Student: The target is Crinkler (CRN) from Phytophthora megakarya.

Target sequence: MLKFYCLMAGKNGLLFSVDINKKQMVEDLQNATKDKWSNTLTGVDACELEIQLTKKGDEWRLSIIEHAALQLGEAEIPDNEKIPLTDPSALIEGVLTVAKMPDPPPGQIHLLVVIRQLQRKW

Starting minibinder: LLEALKQELRDTRKYERIAMAEKRRDVRRNPGSADVRLSYREVAEFYRDAIEYAERRIAEAERRAAQ

Structure prediction before any mutation:
Amino acid sequence: MLKFYCLMAGKNGLLFSVDINKKQMVEDLQNATKDKWSNTLTGVDACELEIQLTKKGDEWRLSIIEHAALQLGEAEIPDNEKIPLTDPSALIEGVLTVAKMPDPPPGQIHLLVVIRQLQRKW
Amino acid sequence: LLEALKQELRDTRKYERIAMAEKRRDVRRNPGSADVRLSYREVAEFYRDAIEYAERRIAEAERRAAQ
């Protein structure tokens, strides 16, 4: 069982955790996120949530300090430090192995969640 | 290493105080909102886990330095 800390992108981004087994799929992360925030995500299906790993070198990208800067609008994450998980059937253990990431330690933000459909056209 | 870990803990406690003060205000402003209460609990859990982890790393580093 792993615990991922997630940040839902947006003006008032939501910080939350999801407990997931390594044998579960990316789709299970999407479903857990929608289930936790179903009121906030009214009208958004779980499949419209894009999960992105945040990676800097061999470490998870976002520290607590970086989270605070993001909330204040003082920082942005470069595109090359975000890895979108585009295959909902991929196993979590496979995703970590391909990305060469360790199990997620506390005190970092491991995943970004972005609403894929709202990023178009604007 | 040990001084860097101690600085990380001090920074973590600083940001925990700031974040929790904001969440306490959100709860006061919207006491009936399930989403606001959930956000409070999630942020509290994040910092509790982060502080405990940082404290364990410092304790381990101090034990190794004492040998």

Tutor: All structures and binding effects discussed here are computed predictions, and none is a measurement.

Student: Could T to M at position 12 and L to S at position 38 cost the binder some of its predicted grip?

Tutor: Yes, the modelled grip loosens. Binder residue 12 touches the target's I64 either way. L38 lies against the target's K36 and W37, while the short, polar serine reaches only W37, so lost nonpolar cover may be the cost. The starting design remains the running best.

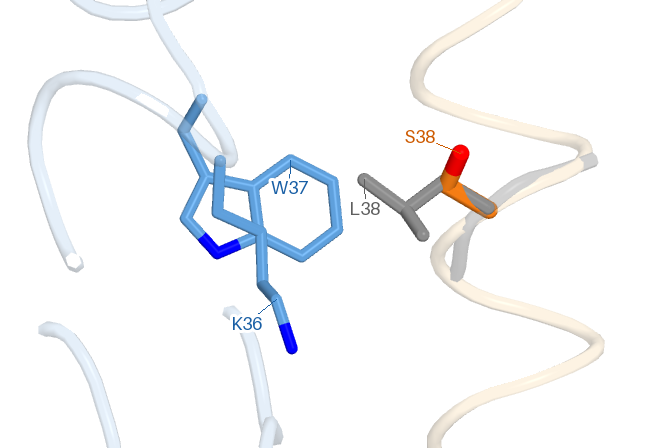
L to S at position 38 beside target K36 and W37, with the old side chain gray, the new one orange and target residues blue. Only one of the repeated predictions is pictured each time, with dashes for its possible hydrogen bonds; the text goes by what most predictions agree on, which may be fewer bonds.

Student: Do F to N at position 46 and A to Y at position 50 make this a weaker binder in the predictions?

Tutor: Yes, it is predicted to be weaker. F46, on the binder's second helix, covers the target's Y5, L15, I64, G107 and I109. Asparagine keeps only Y5 and L15. The new tyrosine reaches target Y5, I64 and G107, but apparently cannot make up for a polar group on this greasy patch.

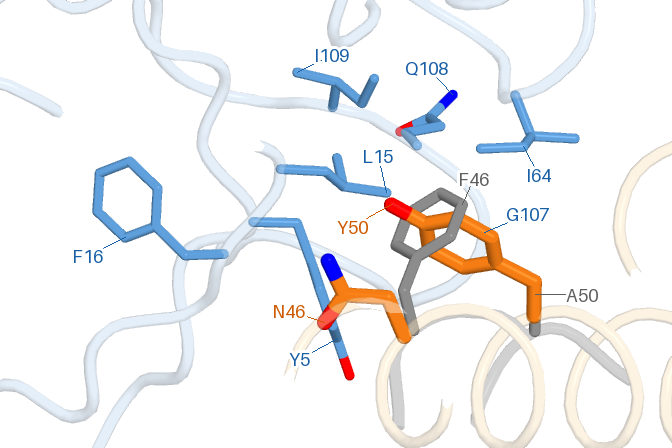
F to N at position 46 and A to Y at position 50, near target Y5, L15 and I64.

Student: Is the mutant with Y to M at position 15 and F to I at position 46 predicted to bind worse than the running best?

Tutor: No, it is predicted to bind better and becomes the running best. I46 stays nonpolar, trading the target's G107 and I109 for F16. M15, on the first helix, keeps only I65 of the tyrosine's target partners, I64, I65 and A68. The binder's Y47 gains a hydrogen bond to target H67. Smaller side chains may let the helices settle differently, though neither change can be credited alone.

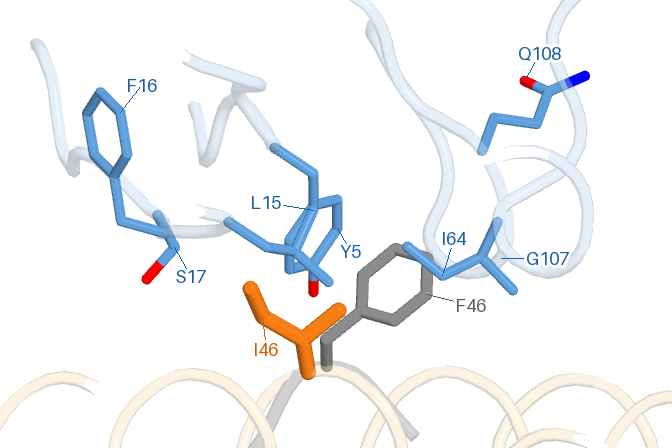
F to I at position 46, near target Y5, L15, F16 and I64.

Student: Could D to H at position 35 and Y to V at position 53 loosen the predicted grip?

Tutor: Yes, the computed grip loosens greatly. D35 hydrogen-bonds to both the backbone and side chain of target T40. Histidine adds contact with target L14 and W37 but loses the backbone bond. Valine, shorter than tyrosine, keeps the target's P106 but loses P105.

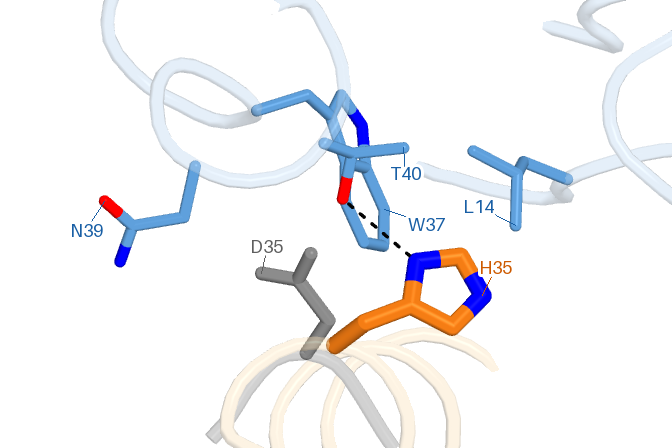
D to H at position 35, near target L14, W37 and T40.

Student: Do E to W at position 42 and A to M at position 50 weaken predicted binding?

Tutor: Yes, greatly, and the mutant has no reliable modelled placement. E42 forms a salt bridge with target K36 and a hydrogen bond to the backbone of S17. Tryptophan cannot make that bridge, and both changes add bulk, so crowding is plausible too.

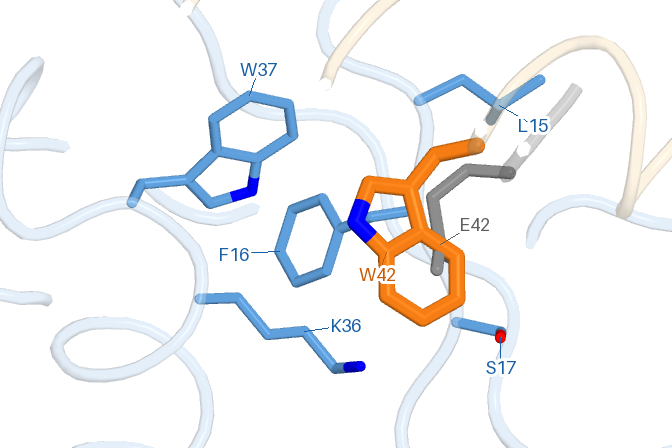
E to W at position 42, near target F16, S17 and K36.

Student: Is the mutant with D to E at position 35, S to A at position 39 and E to Q at position 42 a worse binder in the model?

Tutor: No, it is predicted to be better, and all three changes carry forward. The longer E35 hydrogen-bonds to the backbone of target S38 and N39 as well as T40. These residues begin a helix, where exposed backbone NH groups typically welcome a carboxylate. A39 rests against target W37, which serine only grazes. Q42 exchanges the salt bridge to target K36 for a hydrogen bond and adds another to S17. Any of these could contribute.

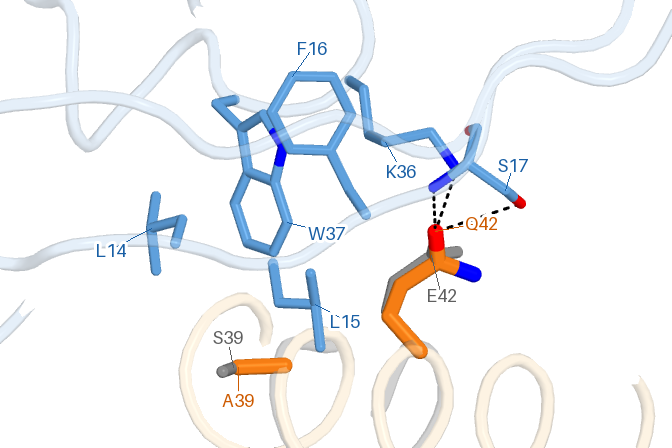
E to Q at position 42 and S to A at position 39, near target S17, K36 and W37.

Student: Could E to Y at position 35, I to Y at position 46 and D to E at position 49 cost some predicted grip?

Tutor: Yes, the modelled grip is far looser. Y35 touches target L14, W37 and T40 but makes none of glutamate's hydrogen bonds. Y46 reaches target G107 and I109 while giving up F16 and S17. E49 adds a salt bridge to target K3, which apparently cannot offset the losses.

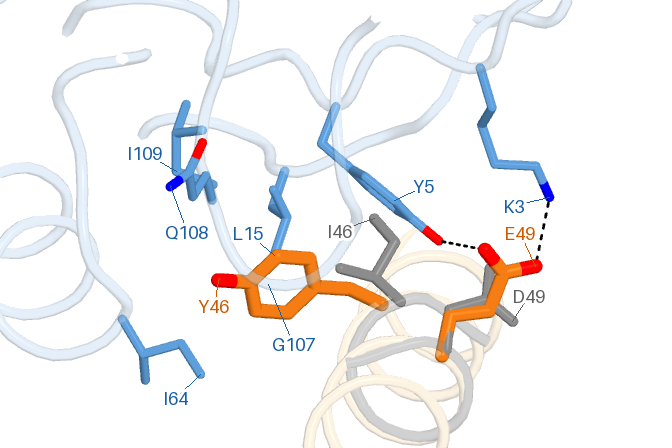
I to Y at position 46 and D to E at position 49, near target K3, Y5 and L15.

Student: Do L to N at position 1 and A to G at position 50 make this a weaker binder, as modelled?

Tutor: No, a stronger one is predicted, and it becomes the running best. The contacts do not explain why. Binder residue 1 has no steady partner, and residue 50 only grazes target I64, P106 and G107, before and after. Removing a methyl group might ease the approach, but that is a guess.

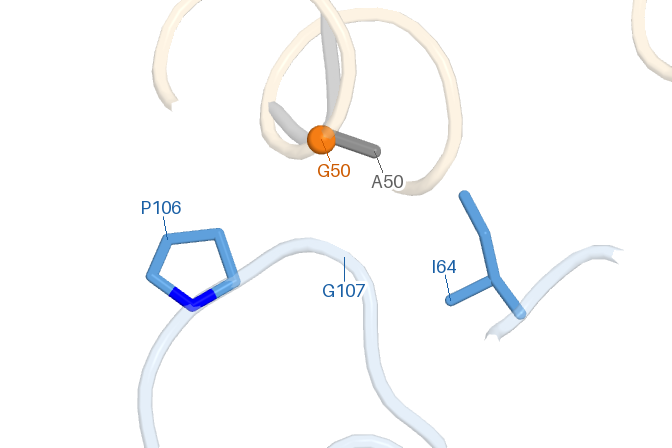
A to G at position 50, near target I64, P106 and G107.

Student: Is the mutant with D to N at position 11, E to P at position 35 and Y to R at position 47 predicted to bind worse?

Tutor: Yes, far worse by prediction. Proline loses all of E35's hydrogen bonds and may disturb the binder's helix. R47 still bonds to target H67 and adds a bond to the backbone of I64, while binder residue 11 stays marginal. That leaves position 35 as the likeliest cause.

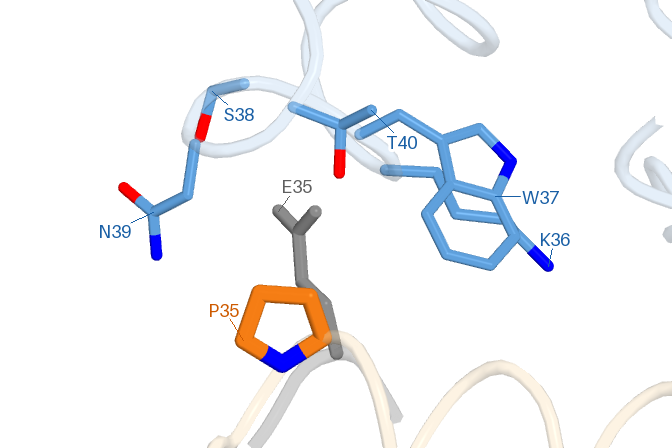
E to P at position 35, near target S38, N39 and T40.

Student: Could Q to W at position 42 and I to V at position 46 loosen the modelled grip?

Tutor: Yes, the predicted loss is large. W42 spreads over target F16, S17, K36 and W37 but drops glutamine's hydrogen bonds, and the binder's E35 loses its backbone bonds to target S38 and T40. V46 keeps isoleucine's partners and adds target I64, so I suspect the bulky ring.

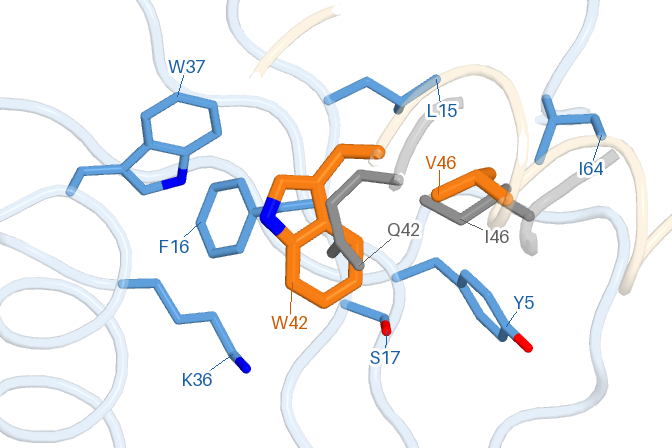
Q to W at position 42 and I to V at position 46, near target F16, S17 and K36.

Student: Do E to L at position 35, Y to L at position 47 and Y to L at position 53 weaken predicted binding?

Tutor: Yes, severely, and no trustworthy bound arrangement emerges. Leucine's side chain cannot form the hydrogen bonds that E35 makes to target S38 through T40, or that Y47 makes to H67. It also lacks the ring Y53 lays against the target's prolines. Which loss matters most is unclear.

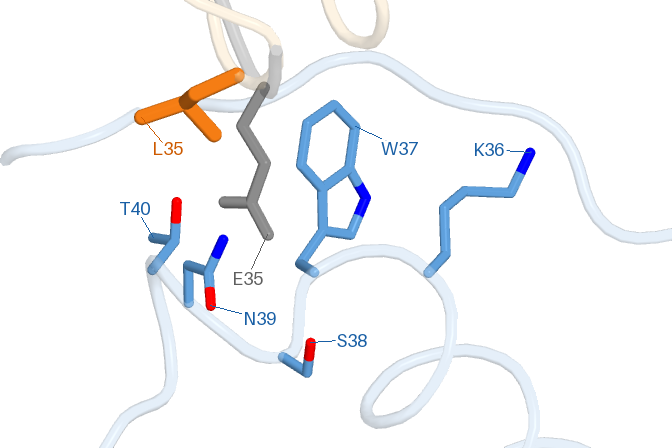
E to L at position 35, overlaid on the earlier design's pose near target S38, N39 and T40.

Student: Is the mutant with E to G at position 45 and D to K at position 49 worse than the running best in the predictions?

Tutor: Yes, its computed binding is far worse, and its position on the target is uncertain. Glycine removes E45's salt bridge to target K3. Lysine replaces D49, which hydrogen-bonds to target Y5, and brings a positive charge that K3 may repel.

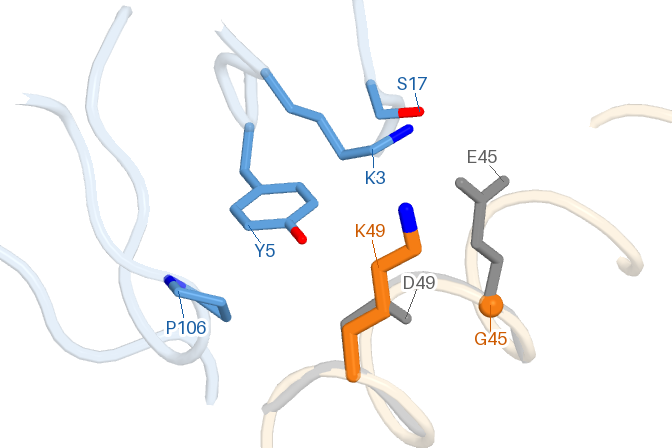
D to K at position 49 and E to G at position 45, overlaid on the earlier design's pose near target K3 and Y5.

Student: Could E to R at position 35 and G to H at position 50 cost the binder some computed grip?

Tutor: Yes, a great deal, according to the prediction. R35 merely touches target T40, and its positive charge should suit the start of a helix poorly. H50 gains backbone hydrogen bonds to target G107 and Q108, but the binder loses contacts elsewhere, including Y53's with target P105.

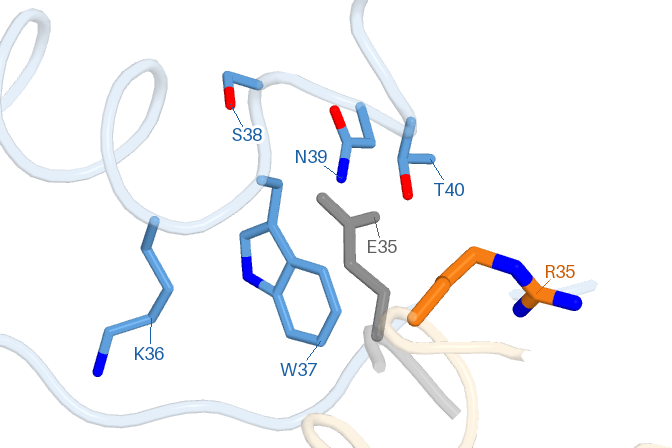
E to R at position 35, near target W37, N39 and T40.

Student: Do A to L at position 39 and D to N at position 49 make this a weaker binder in the model?

Tutor: Yes, it is predicted to be much weaker, with no dependable docking. Leucine may crowd the spot where A39 meets target W37. Asparagine removes a negative charge beside target Y5 and near K3. Either could be responsible.

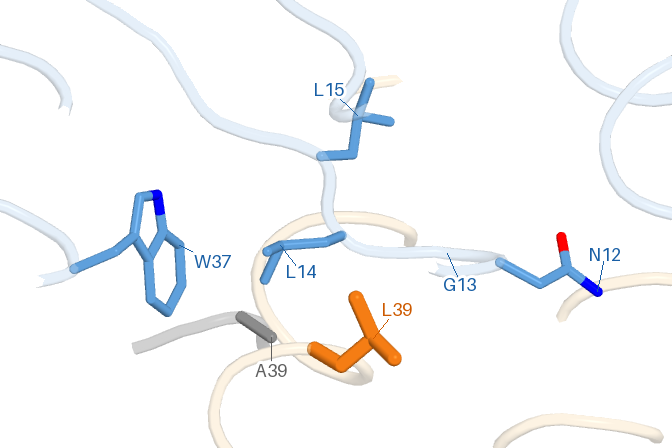
A to L at position 39, near target L14, L15 and W37.

Student: Is the mutant with A to E at position 39, I to A at position 46 and Y to F at position 53 predicted to bind worse?

Tutor: Yes, modelled binding is worse. E39 touches target L14 instead of W37, and E35 loses its backbone bonds to target S38 and N39. A46 gives up target F16, though it touches I64. F53 keeps both target prolines, which points toward the other two changes.

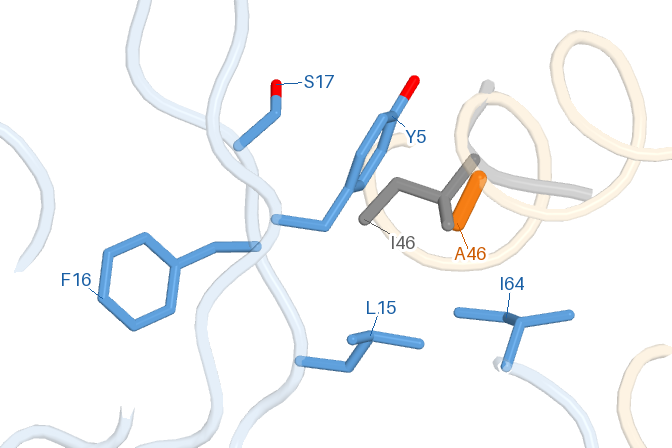
I to A at position 46, near target Y5, L15, F16 and I64.

Student: Could E to M at position 35 and I to E at position 46 loosen the predicted grip?

Tutor: Yes, the computed grip loosens sharply, and no convincing complex forms. Methionine cannot replace E35's hydrogen bonds, and E46 would put a charge where isoleucine meets the target's nonpolar L15 and F16. Both seem poor matches.

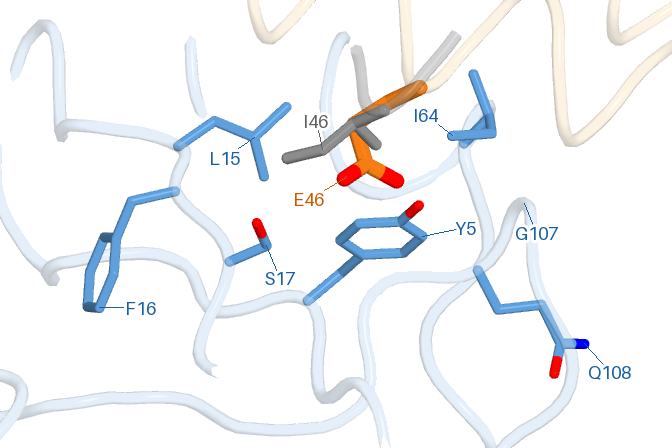
I to E at position 46, near target Y5, L15 and F16.

Student: Do A to I at position 39 and Y to F at position 53 weaken predicted binding?

Tutor: Yes, it comes out weaker in the model. F53 again keeps target P105 and P106. I39 adds target L14 to its W37 contact, but E35 again loses its backbone bonds to target S38 and N39. Bulk at 39 may displace the glutamate, though a cost from the missing tyrosine hydroxyl cannot be excluded.

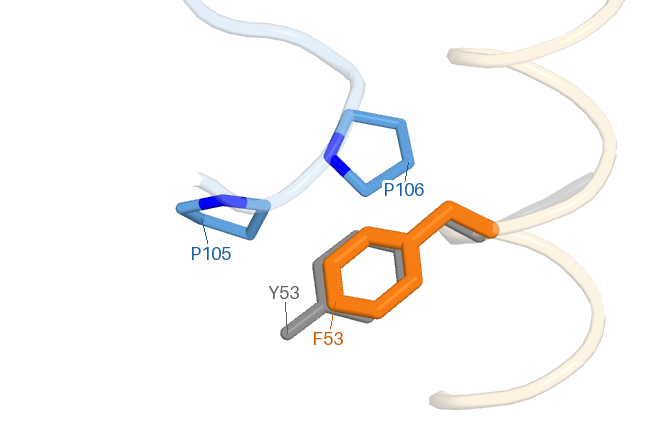
Y to F at position 53, beside target P105 and P106.

Student: Is the mutant with E to N at position 35 and D to G at position 49 a worse binder than the running best, as computed?

Tutor: Yes, it is predicted to be far worse. The shorter, neutral N35 bonds to target T40 but loses all the backbone bonds. G49 only brushes target Y5, which aspartate hydrogen-bonds to. Two polar anchors are probably compromised together.

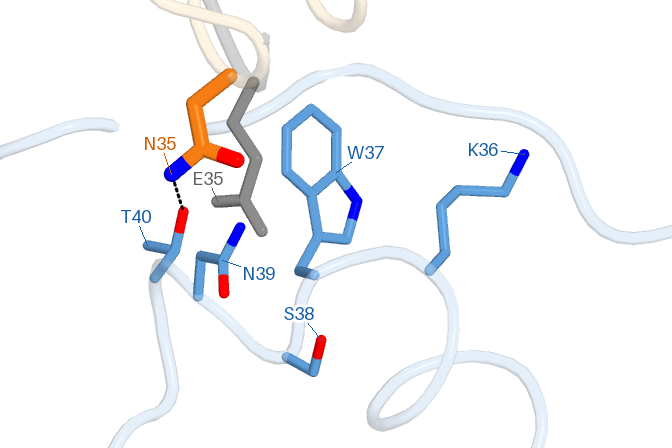
E to N at position 35, near target S38, N39 and T40.

Student: Which design is best overall, and what does this target want?

Tutor: The best carries N1, M15, E35, A39, Q42, I46 and G50. It is predicted to bind far better than the start, with a confidently modelled interface.

Final sequence: NLEALKQELRDTRKMERIAMAEKRRDVRRNPGSAEVRLAYRQVAEIYRDGIEYAERRIAEAERRAAQ

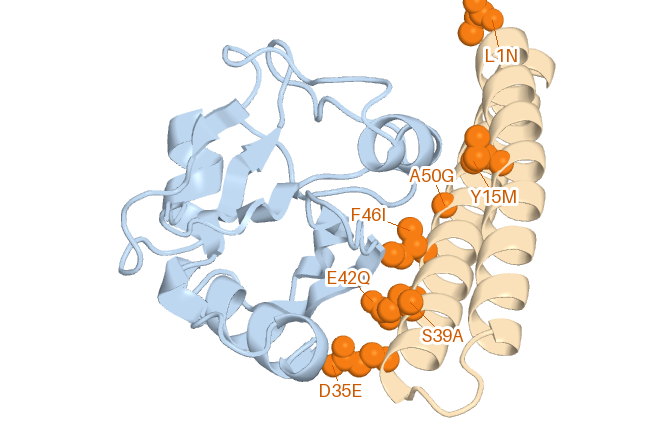
The final complex, with the target pale blue, the binder pale orange and side chains differing from the start as orange spheres.

Tutor: The binder's second helix carries most of the interface. The predictions favor glutamate at 35, bonding to the target's backbone from S38 to T40, and glutamine at 42, bonding to target S17 and K36. They favor leucine at 38 and a small alanine at 39 against target W37, and isoleucine at 46 on target Y5, L15 and F16. Acids at 45 and 49 suit target K3 and Y5, while tyrosines at 47 and 53 meet target H67 and the prolines P105 and P106. On the first helix, M15 touches target I65.

The predictions disfavor losing the carboxylate at 35 or 49, adding bulk at 39, 42 or 50, and putting a polar or charged side chain at 46. Because the changes all come in groups, these preferences remain inferences.